# Designing a minibinder against a DUF4325 domain-containing protein

The surface this binder covers has two parts: a helical stretch bearing neighbouring glutamates, and a set of loops where valines lie among polar and acidic side chains. It belongs to a DUF4325 domain-containing protein from Pseudomonadota. The binder is a 63-residue minibinder that meets it with two helices.

Target sequence, possibly one domain of the full protein: MLHRLIEHSGGQTVLSGAIPGRKVLSALIAATPSMEAPAPAFLDFDGIEVATASFLREAVIGFRDYARQSLPNVYPVVANTVPAVAEELDFFVRARGDVIWSCDLDAKNQVVGARLIGDLDPAQRSTFNAVIELGAITAPELAARFADQGIGPTAWNNRLSALATKGLLVERKQGKSKSFSPLLEIA

Starting binder: SDPAYEHIRQLLAEAQSMQAAGTKLHDARVILEQIVGFAKRFRKTSPQPEIFDAVRREAADLL

Predicted complex (target, then binder):
Amino acid sequence: MLHRLIEHSGGQTVLSGAIPGRKVLSALIAATPSMEAPAPAFLDFDGIEVATASFLREAVIGFRDYARQSLPNVYPVVANTVPAVAEELDFFVRARGDVIWSCDLDAKNQVVGARLIGDLDPAQRSTFNAVIELGAITAPELAARFADQGIGPTAWNNRLSALATKGLLVERKQGKSKSFSPLLEIA
Amino acid sequence: SDPAYEHIRQLLAEAQSMQAAGTKLHDARVILEQIVGFAKRFRKTSPQPEIFDAVRREAADLL
């Protein structure tokens, strides 16, 4: 699923202000169907030269939070940000202790350069990196794999669930446990 | 070259073009304000902070 922000903004290349941000958020929600399975929803910044923090809060973070609350199979990802947009988003989300997926899209709309914008604390960073390396995994499996750290399955589940709440990991039910997988592959 | 500095120069040129055309003055102001913020942040980790200080002053002078 791909949302071209230049189209949702009425062709504006400079995105500023909370009111325009909420208008774009409303348009994104209206344009986003329920999904049968977990999938990225790319917020494509191609053609956008600048976006202010107040716009990014309302449109980007607002859509991620809406999807986590109301569209469980929709995973927003920012795509094709120029340095000015990426820097402003990074500055904004770091100040709030937040993180979001970013990537570029090639000519065939395939993901390249997948990375996080923002910062994870050390425990969340190590958990995220483990899932990137190992793929789909459960908290008991992490606890067994990293038993030398003295961290039990409940603590691993809390770390994994926190990352899933940020939209960084895809959560799936697997029997009586939850399985977590990376949304995107980091090359 | 510094890719962040080069991108800021492109934004500055775009804002100046908007000012010369007189048709997107609000957008030009937003761009110039963003340049000031970027320059303040990028100078902190740059081996050449003076280039960011110069472009920040250029942008501020156009506001």

All structures here are computed, and every verdict on binding is a prediction from a modelled interface, not a measurement. Each variant makes one edit to the parent sequence, meaning the best design so far.

## 1. p.Asp27Ser

Asp27, on the binder's second helix, rests against the target's Val14. Which binds more strongly, p.Asp27Ser or the parent sequence?

The parent sequence is predicted to be far stronger, so Asp27 stays. The variant has no reliable modelled placement on the target. Serine is shorter and uncharged, but the Val14 contact alone does not explain so large a loss.

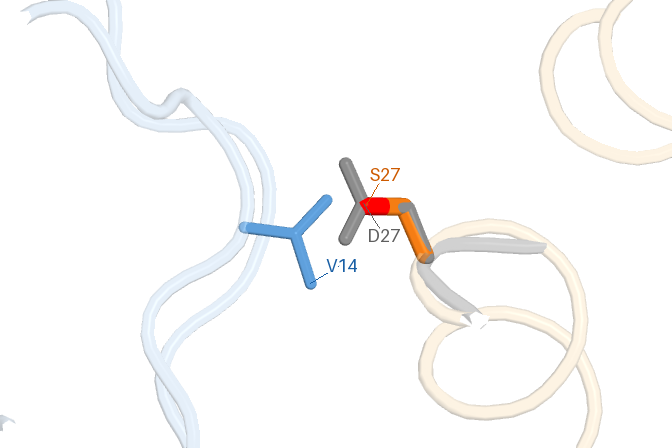
The p.Asp27Ser variant is overlaid on the parent's pose, with the old side chain in gray, the new one in orange and target Val14 in blue. Each close-up shows one of several predicted models, with close polar atoms joined by dashes; the description keeps to bonds found in a majority of the models.

## 2. p.His7Glu

In the binder's first helix, His7 lies against target Val82, Pro83 and Ala84 and hydrogen-bonds to the Ala84 backbone. How does p.His7Glu fare against the parent sequence?

It fares far worse in the prediction and is set aside. No dependable binding arrangement emerges. Glutamate probably cannot cover this nonpolar patch as a ring does, and it brings negative charge toward an acidic helix.

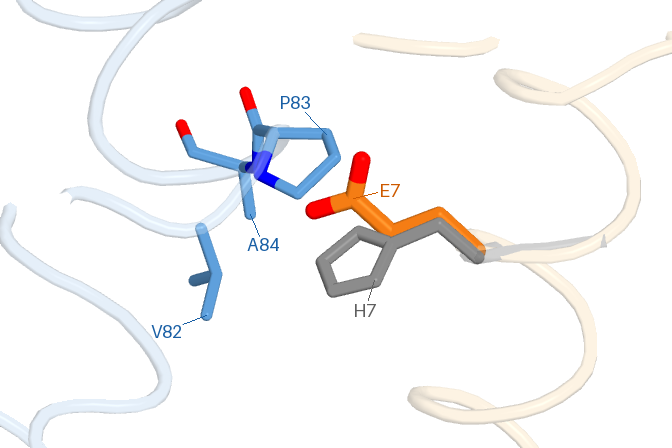
Target Val82, Pro83 and Ala84 are shown with p.His7Glu, superimposed on the parent's pose.

## 3. p.Gln34Asn

Gln34, in the binder's second helix, touches the target's loop residue Val50. Is p.Gln34Asn a help, a hindrance or neither?

It is predicted to be a large hindrance, and Gln34 is kept. The variant's position on the target is uncertain. Asparagine retains the amide but is one carbon shorter, which suggests that reach matters here.

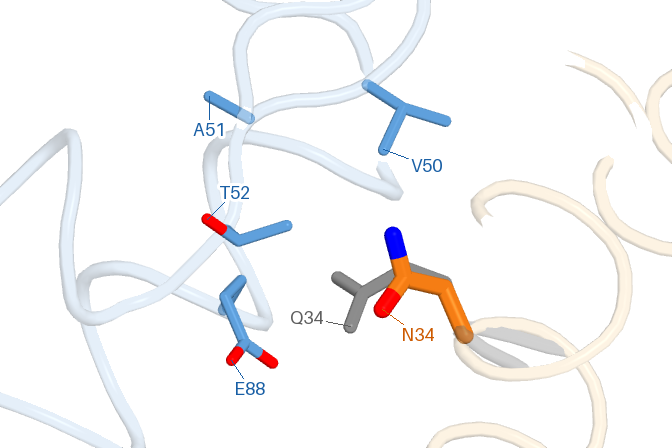
The p.Gln34Asn variant is laid onto the parent's pose beside target Val50, Ala51, Thr52 and Glu88.

## 4. p.Phe42Asn

Phe42, further along the binder's second helix, leans on target Glu87. How does p.Phe42Asn rank against the parent sequence?

The parent sequence is expected to bind much more strongly and remains in place. Modelling does not settle on a complex for the variant. Asparagine may be too short to replace the ring's contact, and it has no charge to attract the glutamate.

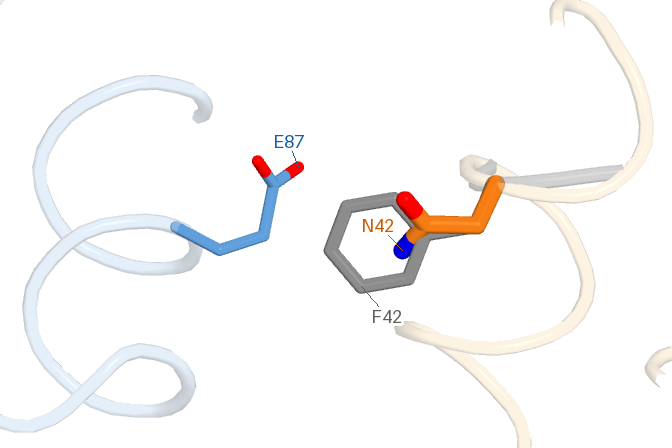
Target Glu87 appears beside p.Phe42Asn, overlaid on the parent's pose.

## 5. p.Phe38Gln

The binder's Phe38, also in the second helix, sits against Ala84, Glu87 and Glu88 of the target helix. How does the design fare with p.Phe38Gln?

It is predicted to fare better and becomes the parent sequence. Gln38 still contacts Ala84 and Glu87, and it hydrogen-bonds to Glu88 and the Ala84 backbone. The likely advantage is that an amide satisfies polar groups that a phenyl ring only covers.

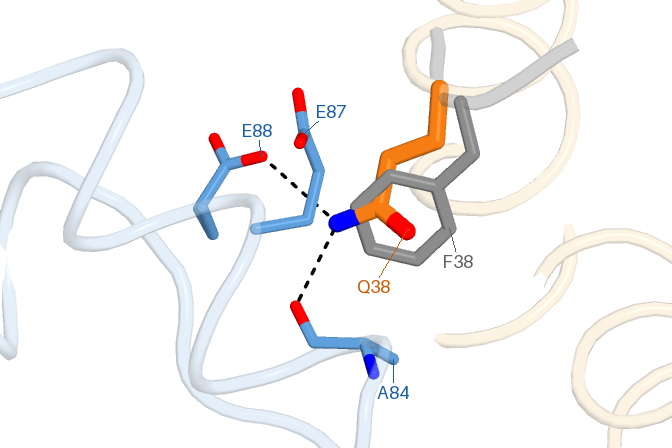
The p.Phe38Gln edit is shown among target Ala84, Glu87 and Glu88.

## 6. p.Gln34Tyr

In the new parent sequence, binder Gln34 touches target Thr52 as well as Val50. What is the verdict on p.Gln34Tyr: help, hindrance or neither?

The computed verdict is a major hindrance, so the edit is dropped. Tyr34 contacts target Val14, Glu49 and Val50 and hydrogen-bonds to Glu49, but the binder sits differently. The bulky ring may not fit the original arrangement, and new contacts need not add up to a better interface.

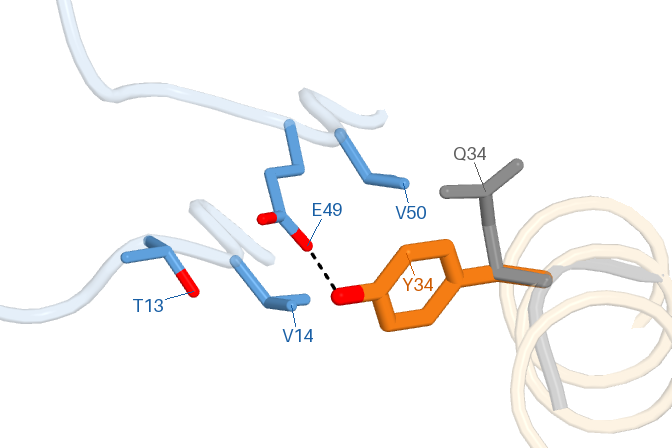
The p.Gln34Tyr edit appears with target Thr13, Val14, Glu49 and Val50, with the parent binder laid onto the variant's pose.

## 7. p.Gln34Ser

The p.Gln34Ser edit puts a small polar side chain where the binder's glutamine meets target Val50 and Thr52. Which binds more strongly, variant or parent sequence?

The parent sequence does, by a wide predicted margin, and it is retained. Ser34 only grazes Val50, and binder Gln38 loses its hydrogen bonds to target Glu88 and the Ala84 backbone. Gln34 may therefore help seat its neighbour one helical turn away.

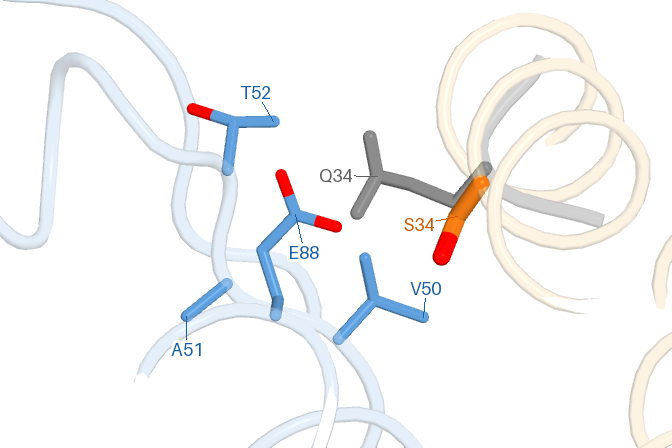
Target Val50, Ala51, Thr52 and Glu88 are drawn around p.Gln34Ser.

## 8. p.Gln34Arg

With p.Gln34Arg, a long, positive side chain replaces that same glutamine beside target Val50 and Thr52. How does this variant fare?

It fares far worse than the parent sequence in the model, with no trustworthy bound pose, so Gln34 stays. Arginine may be too large or too costly to bury here. Since shorter and bulkier replacements both lose, glutamine's size seems to suit the site.

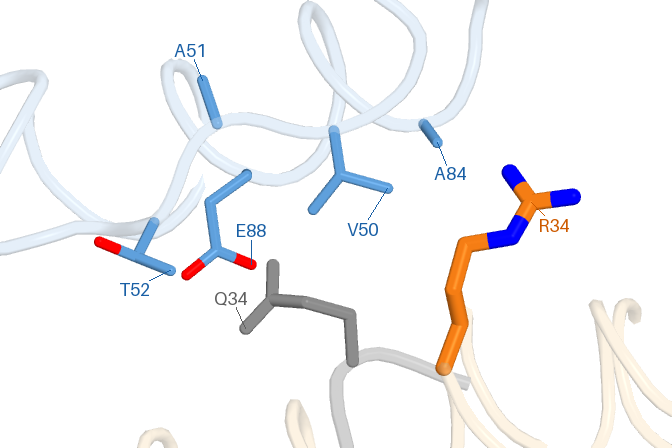
The p.Gln34Arg edit is shown near target Val50, Ala51, Thr52, Ala84 and Glu88.

## 9. p.Phe42Glu

The ring of binder Phe42 still lies against target Glu87. Does p.Phe42Glu help binding, hinder it or do neither?

It is expected to hinder binding severely and is not carried forward. The variant cannot be placed with confidence. A plausible cause is repulsion between the new carboxylate and Glu87, on top of losing the ring's contact.

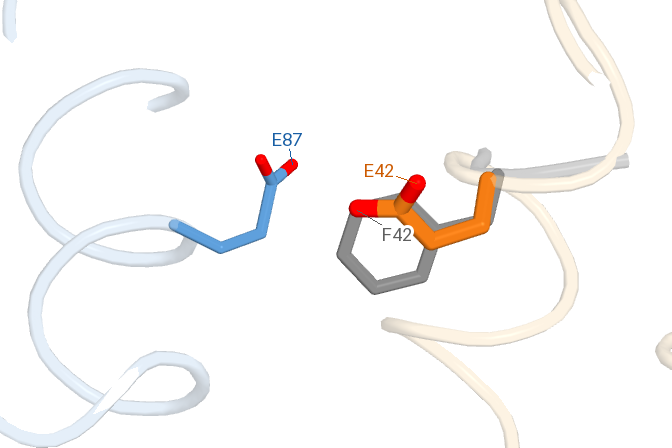
The p.Phe42Glu variant is superimposed on the parent's pose next to target Glu87.

## 10. p.Val30Arg

Val30, in the binder's second helix, nestles against the target's loop residues Val14 and Ser16. Which ranks higher for binding, p.Val30Arg or the parent sequence?

The parent sequence ranks far higher in the prediction and keeps Val30. No convincing complex is found for the variant. A long, charged side chain probably crowds a spot that suits a compact, nonpolar one.

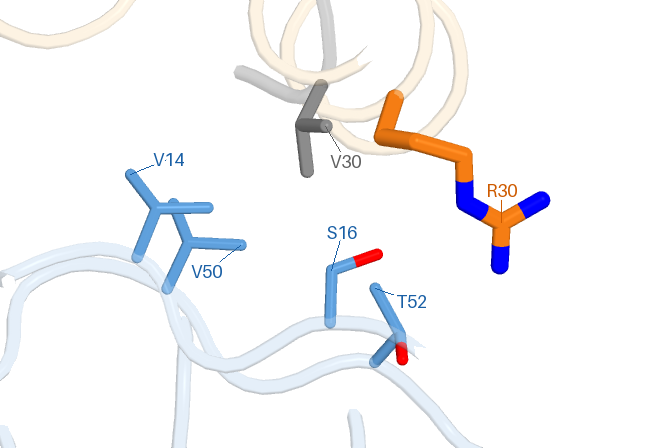
Target Val14, Ser16, Val50 and Thr52 are shown with p.Val30Arg.

## 11. p.Phe42Arg

The p.Phe42Arg edit replaces the binder ring touching target Glu87 with a positive side chain. How does it fare against the parent sequence?

It is computed to fare better, and Arg42 joins Gln38 in the parent sequence. The arginine forms a salt bridge with Glu87. Given the losses with asparagine and glutamate, the gain likely comes from reach and opposite charge rather than polarity alone.

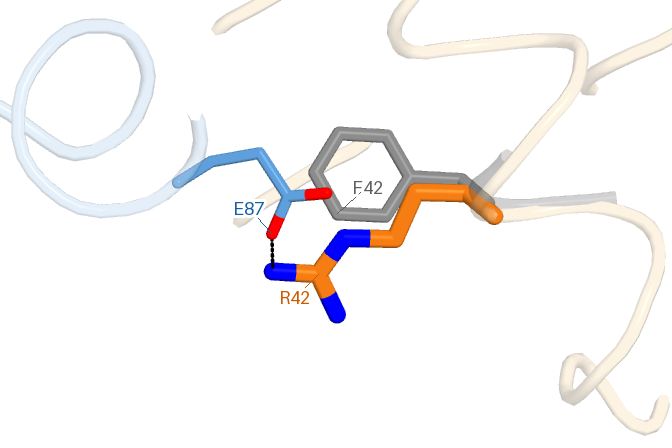
The p.Phe42Arg edit is drawn beside target Glu87.

## 12. p.Arg41Asn

Arg41, in the binder's second helix, makes salt bridges with target Glu87 and Glu88 and rests on Phe91. Is p.Arg41Asn a help, a hindrance or neither?

It is a large predicted hindrance, so Arg41 remains. How the variant would dock is unclear. Short, neutral asparagine cannot form the salt bridges and probably falls short of Phe91.

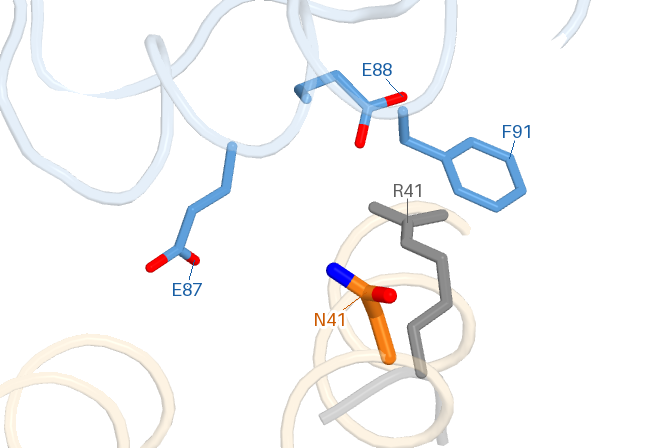
Target Glu87, Glu88 and Phe91 appear with p.Arg41Asn.

## 13. p.Arg41Leu

The p.Arg41Leu edit puts a hydrophobic residue where the binder's arginine pairs with target Glu87 and Glu88 and touches Phe91. Which binds more strongly, variant or parent sequence?

The parent sequence is modelled as far stronger and is unchanged. The variant lacks a reliable pose. Leucine could in principle lie against Phe91, so this result and the asparagine one point to charge pairing as Arg41's likely main contribution.

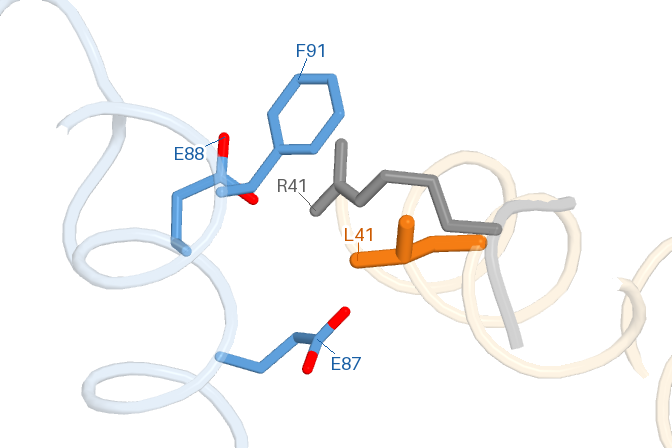
The p.Arg41Leu variant is overlaid on the parent's pose with target Glu87, Glu88 and Phe91.

## 14. p.Gln38Arg

Binder Gln38 contacts target Ala84 and Glu87 and hydrogen-bonds to Glu88 and the Ala84 backbone. How does p.Gln38Arg fare against the parent sequence?

It is predicted to fare far worse, and Gln38 is kept. Arg38 still touches Ala84 and Glu87 and gains a salt bridge with Glu87, but the glutamine's hydrogen bonds are gone. Elsewhere, binder His7 loses target Val82, while binder Gln34 loses target Thr52 and gains a hydrogen bond to the Ala51 backbone. With binder Arg41 and Arg42 already engaging Glu87, another arginine may add too little to offset these shifts.

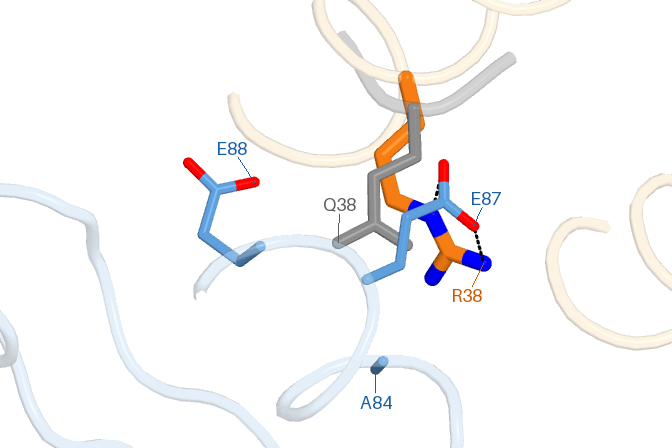
The p.Gln38Arg edit is shown against target Ala84, Glu87 and Glu88.

## 15. p.Glu14Arg

Glu14, in the binder's first helix, lies close to the target's Glu49, which is also negative. Would p.Glu14Arg help, hinder or do neither?

It is predicted to help and is carried forward. Arg14 lies against Glu49 and forms a salt bridge with it. Target Val50 meanwhile gains contact with binder Ile31 and loses it with binder Gln34. Turning repulsion into attraction is the likeliest source of the gain.

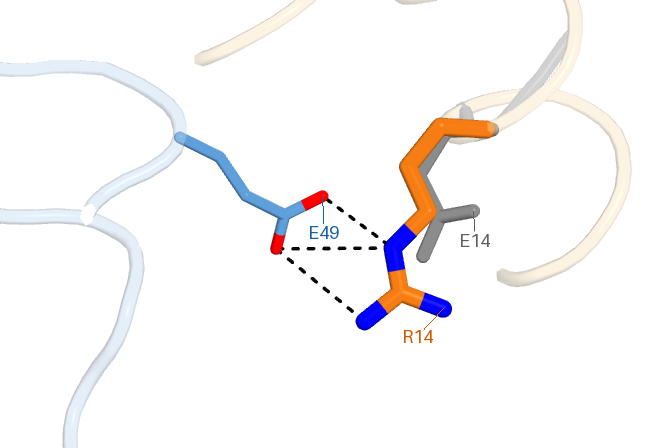
Target Glu49 is drawn beside p.Glu14Arg.

## The best design and what the target wants

The best design carries p.Phe38Gln, p.Phe42Arg and p.Glu14Arg. It is predicted to bind far better than the starting binder, and its interface is modelled with confidence.

Final binder: SDPAYEHIRQLLARAQSMQAAGTKLHDARVILEQIVGQAKRRRKTSPQPEIFDAVRREAADLL

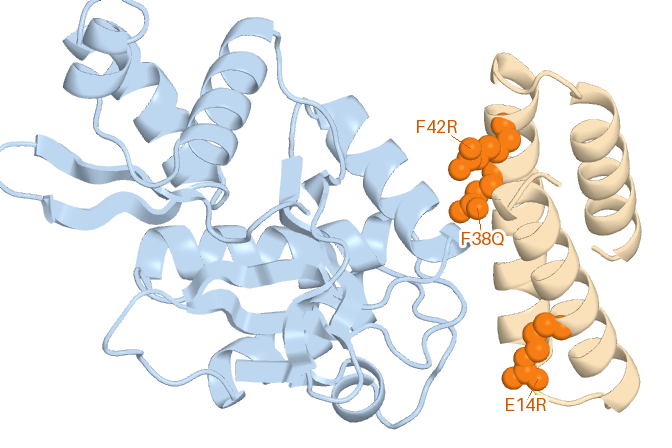
The whole final complex is shown with the target in pale blue, the binder in pale orange and the edited side chains Arg14, Gln38 and Arg42 as orange spheres.

The predictions favor long, positive side chains facing the target's glutamates: binder Arg14 at Glu49, Arg42 at Glu87, and Arg41 at Glu87 and Glu88, where it also touches Phe91. That preference depends on position. At binder position 38 they favor glutamine, which hydrogen-bonds to target Glu88 and the Ala84 backbone, over both phenylalanine and arginine. At position 34, beside target Thr52, glutamine outranks every shorter or bulkier replacement tried.

The rest of the modelled interface relies on close packing. Binder His7 covers target Val82, Pro83 and Ala84, while binder Asp27 and the compact Val30 meet target Val14. The binder's nonpolar Leu11 and Ile31 touch target Val50, though no variant tests them.

The predictions argue against glutamate at binder positions 7, 14 and 42, arginine at 30, 34 and 38, serine at 27, asparagine at 42, and giving up the positive charge at 41.